# A minibinder against a BrnT family toxin

Let's begin with a tyrosine. It sat on a helix of our target, a bacterial BrnT family toxin, where a loop and a helix of the starting minibinder both leaned against it. Every structure and binding effect here was computed, and none was tested at the bench.

The target: MKFEWDENKAQSNLEKHKISFELAKELFKEPTVLSFQDNRFEYGEIREVAIGELYGVCLYVVFTLRGNIIRIISARKASVKERKAYYEYFKRTANRNSEENEGRGN

The starting binder, 71 residues long: NEDEDEFGGPMVIPLSMEVEQRRAIYALEAAANAGSDEAFAILEEIFRTEHPLFFDSFRRWRRRVRRRLAQ

That tyrosine was the target's Tyr89. Nearby, the binder's long loop paired backbones with target Val33 and Ser35, while its first helix lay against the target's strands. Each variant was made from the best binder so far, which I'll call the parent.

## The pairing loop and the first helix

The first variant combined Met11→Leu, Val12→Ile and Ser16→Asn, and per the model, binding moved sharply upward from the parent. In the binder's loop, Ile12 kept valine's contact with target Leu34 and, being a carbon larger, reached Tyr89 too. Where serine had no steady partner, Asn16 rested on target Lys29 and hydrogen-bonded to its backbone. Leu11, like methionine, only grazed the target. The added contacts plausibly helped, though no edit was tested alone. All three were carried forward.

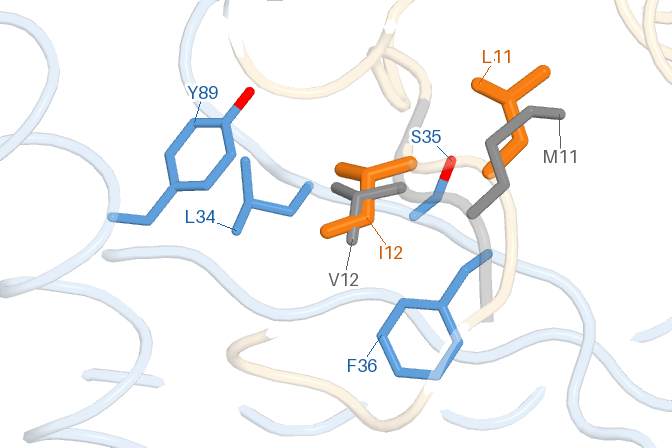
Val12→Ile and Met11→Leu, with old side chains gray, new ones orange, and target Leu34, Ser35, Phe36 and Tyr89 blue. Dashes in these pictures mark polar contacts in a single prediction; the text goes by what most predictions agree on, which may be fewer bonds.

For predicted binding, Met17→Leu was beneficial. Either side chain at this loop position merely brushed target Met1, so the contacts didn't explain the gain. This variant became the parent.

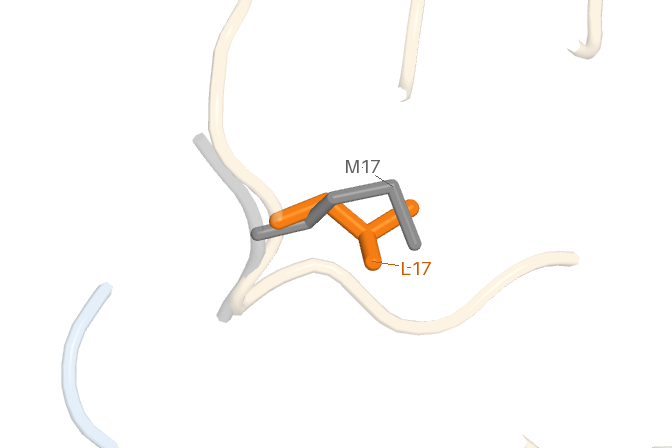
Met17→Leu, with no target residue near enough to draw.

Next to the parent, the variant with Leu15→Phe, Arg22→Pro and Arg23→Ser was predicted to bind far worse. Binder Leu15 had nestled against target Phe28, Val33 and Phe63, and both arginines of the first helix had lain on target Leu65. The variant couldn't be placed reliably. Proline may have disrupted the helix, but I can't separate the edits.

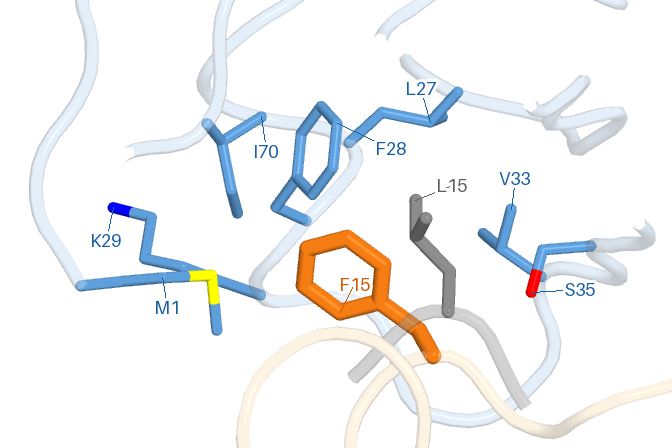
Leu15→Phe laid onto the parent's pose, near target Leu27, Phe28, Val33 and Ile70.

Arg22→Phe alone was classed as strongly affinity-lowering in the prediction. The ring kept arginine's packing against target Phe63 and Leu65, but gave up the hydrogen bond to Ser35 and the salt bridge to Glu48. Binder Tyr26 also lost its bond to that glutamate. Apparently, packing alone wasn't enough here.

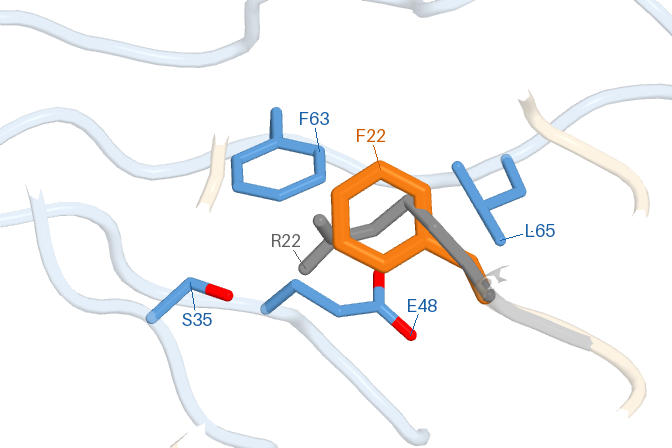
Arg22→Phe beside target Ser35, Glu48, Phe63 and Leu65.

Judged against the parent, the Glu18→Ser variant's modeled hold was neither firmer nor looser. Neither residue made a lasting contact from this spot in the loop, and the parent kept its glutamate.

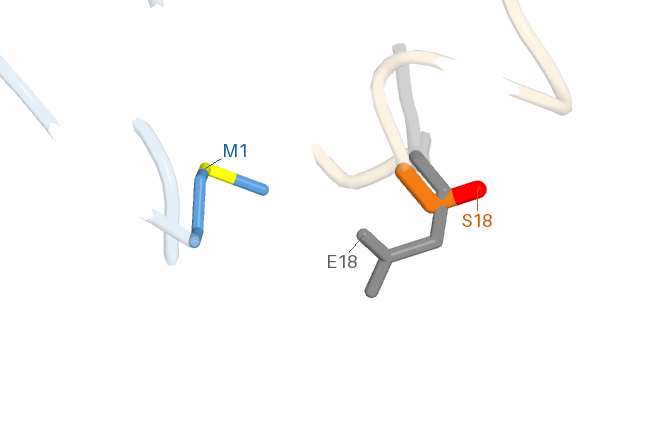
Glu18→Ser near target Met1.

Then came Glu4→Tyr, Leu15→Asn and Tyr26→Gln, and honestly, in the model this looked like a big step backward. The edits put a polar group at binder position 15, which had faced mostly nonpolar neighbors, and removed the ring lying on target Gln37 and Glu48. Either could have hurt, as could replacing Glu4 beside target Arg92, but there was no trustworthy pose to inspect.

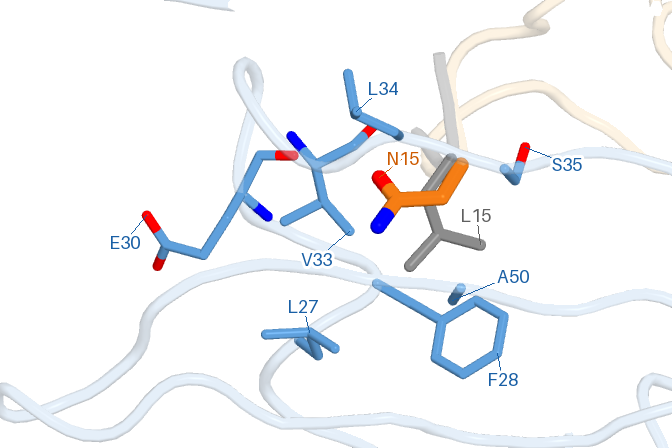
Leu15→Asn laid onto the parent's pose, near target Leu27, Phe28, Val33 and Ala50.

## The target's helical face and neighboring strand

After Glu6→Asp, computed binding fell far below the parent's. From the binder's loop, glutamate had stretched along target Ala85, Glu88 and Tyr89 and formed a salt bridge with Arg92. Aspartate held none of these contacts. It has the same charge but is one carbon shorter, so reach seems to have mattered.

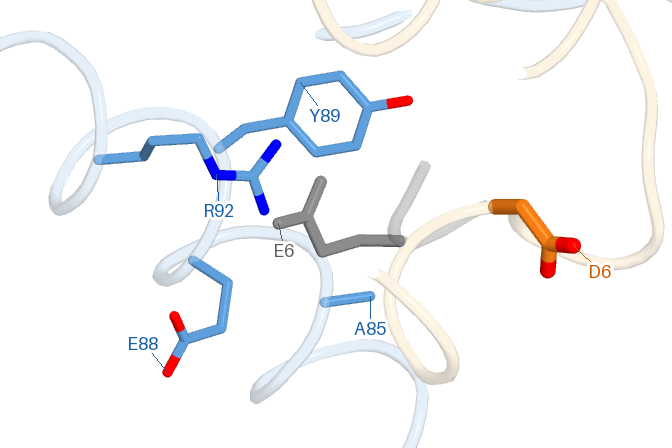
Glu6→Asp beside target Ala85, Glu88, Tyr89 and Arg92.

Together, Glu4→Leu, Tyr26→Ala and Leu53→Lys were very harmful to predicted binding. Alanine lost tyrosine's packing and its hydrogen bond to target Glu48, binder position 4 lost its backbone hydrogen bond with target Arg92, and the pose shifted. Position 53, in the binder's third helix, stayed peripheral. I'd suspect the missing ring, although no variant isolated it.

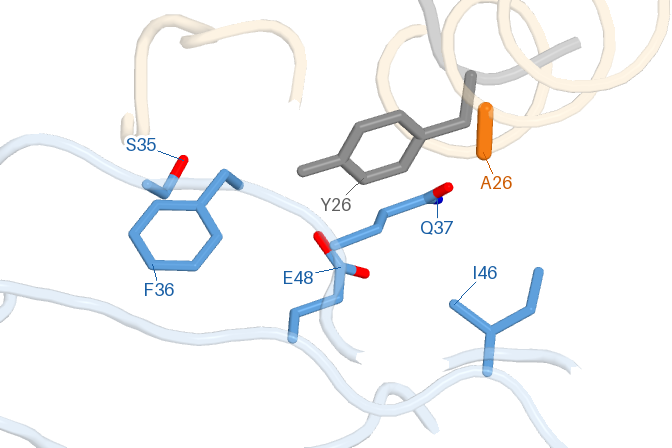
Tyr26→Ala near target Gln37, Ile46 and Glu48.

The Pro14→Leu variant was expected to bind much worse than the parent. A backbone hydrogen bond with target Ser35 disappeared, and leucine only skimmed the surface. Farther along, binder Phe7 traded target Leu34 for Glu82. Proline's rigid ring may have helped shape the whole loop.

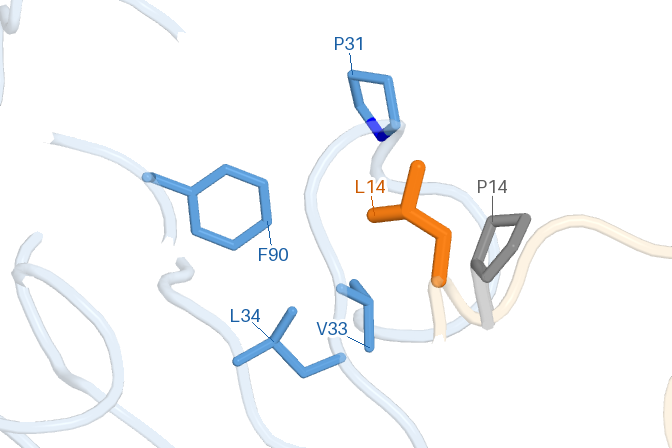
Pro14→Leu near target Pro31, Val33, Leu34 and Phe90.

Glu4→Arg came out of the calculation as affinity-preserving. The backbone hydrogen bond with target Arg92 gave way to a glancing touch, suggesting that neither that bond nor the negative charge was essential here. The edit wasn't kept.

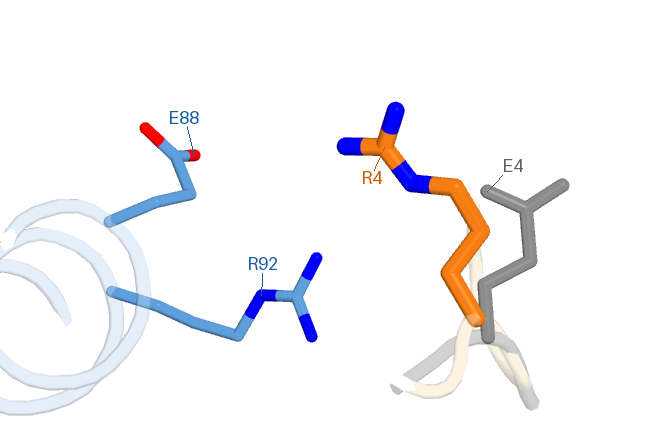
Glu4→Arg beside target Glu88 and Arg92.

With Leu11→Tyr, the predicted hold on the target was far looser than the parent's. Leucine had hardly met target Ser35 and Phe36, and the variant had no dependable pose, so the contacts left this one unexplained.

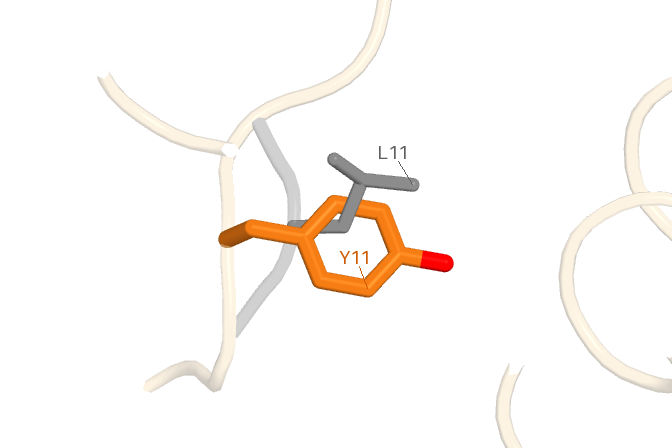
Leu11→Tyr, with no target residue within drawing distance.

Frankly, Asp56→Gly looked like a large step backward in the model. From the binder's third helix, aspartate had pressed against target Arg96 and formed a salt bridge, and glycine did neither. Glycine also tends to destabilize helices, which may have added to the cost.

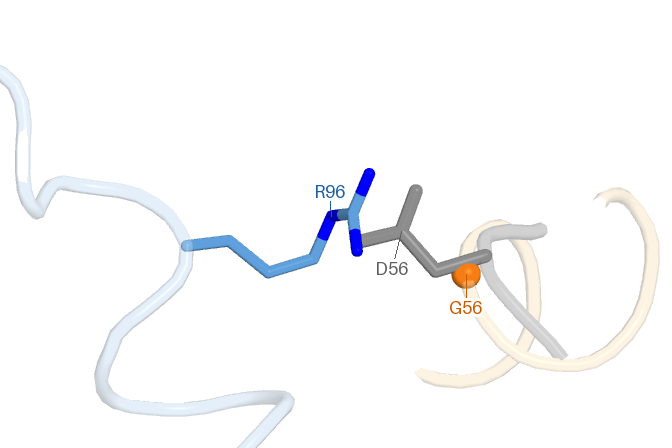
Asp56→Gly beside target Arg96.

## Along the loop and beside the third helix

Per the model, binding after Leu15→Gly moved upward from the parent. Glycine surrendered all of leucine's packing, including that against target Leu27, Phe28 and Phe63, but kept the backbone pairing with Val33. Binder Ile13 settled against target Ser35 and binder Glu18 engaged target Met1, although some hydrogen bonding to Ser35 was lost. Perhaps a more flexible loop could seat itself better. This variant became the parent.

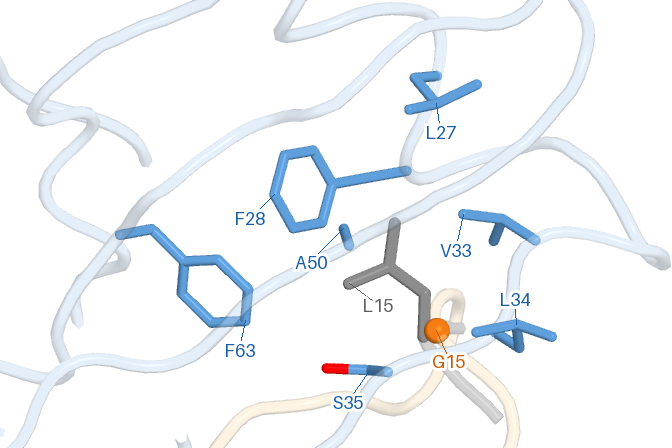
Leu15→Gly among target Leu27, Phe28, Val33, Ser35 and Phe63.

For computed binding, Glu2→Phe was inconsequential. Near the start of the binder's chain, a backbone hydrogen bond with target Arg92 was exchanged for packing against target Ala85 and Glu88, while a few contacts elsewhere faded. Gains and losses may have canceled, and the parent stayed.

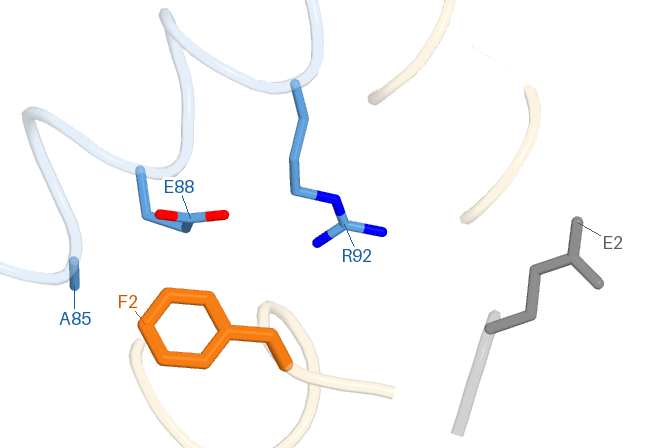
Glu2→Phe, with the parent laid onto the new pose, near target Ala85, Glu88 and Arg92.

Next to the parent, the variant with Ile12→Met, Ile13→Leu and Phe54→Tyr was modeled as binding far worse. Binder Met12 left target Leu34 for Phe36, while Leu13 kept the backbone pairing. On the binder's third helix, Tyr54 added hydrogen bonds to the backbone of target Pro31 and Val33, but Ser57 lost its bond to target Tyr89. The new bonds may not have made up for the altered fit around Leu34 and Tyr89, though no single edit could be blamed.

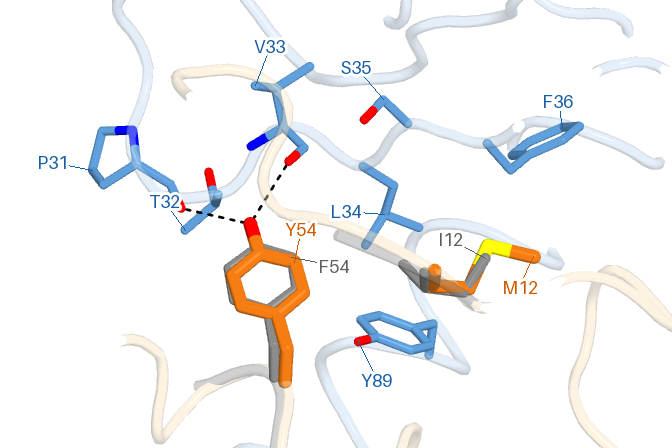
Phe54→Tyr and Ile12→Met near target Pro31, Val33, Leu34, Phe36 and Tyr89.

The combination of Asn16→Leu, Glu29→Gln and Asp56→Leu was predicted to be affinity-lowering. Binder position 16 moved from target Lys29 to Pro31, and binder Gln29, in the first helix, gained a hydrogen bond to target Gln37. Asp56 only grazed target Arg96 in this parent, as did its replacement. Binder Phe54 also came off target Tyr89, which may have contributed, but the edits' effects couldn't be untangled.

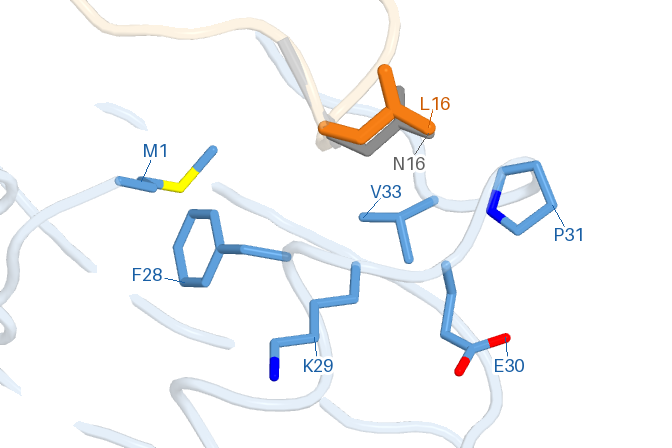
Asn16→Leu near target Lys29, Glu30 and Pro31.

## The interface as a whole

The best design overall was the Leu15→Gly variant, which also carried Met11→Leu, Val12→Ile, Ser16→Asn and Met17→Leu. It was predicted to bind far better than the start, with a confidently modeled interface.

Its sequence: NEDEDEFGGPLIIPGNLEVEQRRAIYALEAAANAGSDEAFAILEEIFRTEHPLFFDSFRRWRRRVRRRLAQ

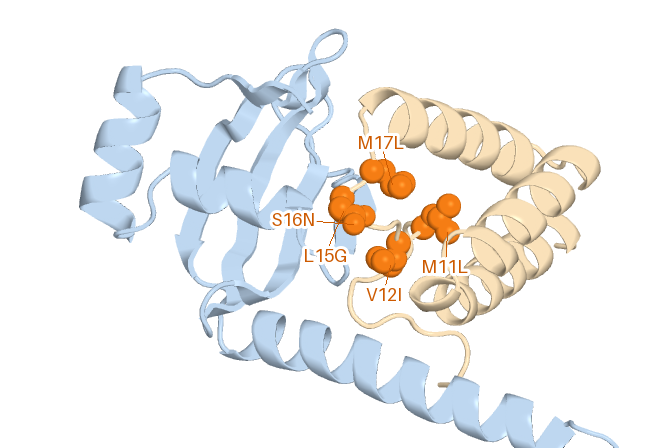
The final complex, with the target pale blue, the binder pale orange, and side chains that differ from the start as orange spheres.

So what did this target want? The predictions favored a binder loop pairing its backbone with target Ser35 and Val33 through positions 13 and 15, with proline at 14 and glycine at 15. They favored leucine over methionine at 17, for no evident reason. In the best design, the binder's nonpolar Phe7, Ile12 and Phe54 covered the patch around target Leu34 and Tyr89, and its Tyr26 bonded to target Glu48. Long, charged side chains were preferred at two binder positions: glutamate at 6, reaching target Arg92, and arginine at 22, reaching target Ser35.

Binder positions 2, 4 and 18 each tolerated a substitution. What the predictions argued against was shortening Glu6, trading Arg22's polar tip for a ring, replacing Pro14 with leucine, or putting tyrosine at 11 or glycine at 56.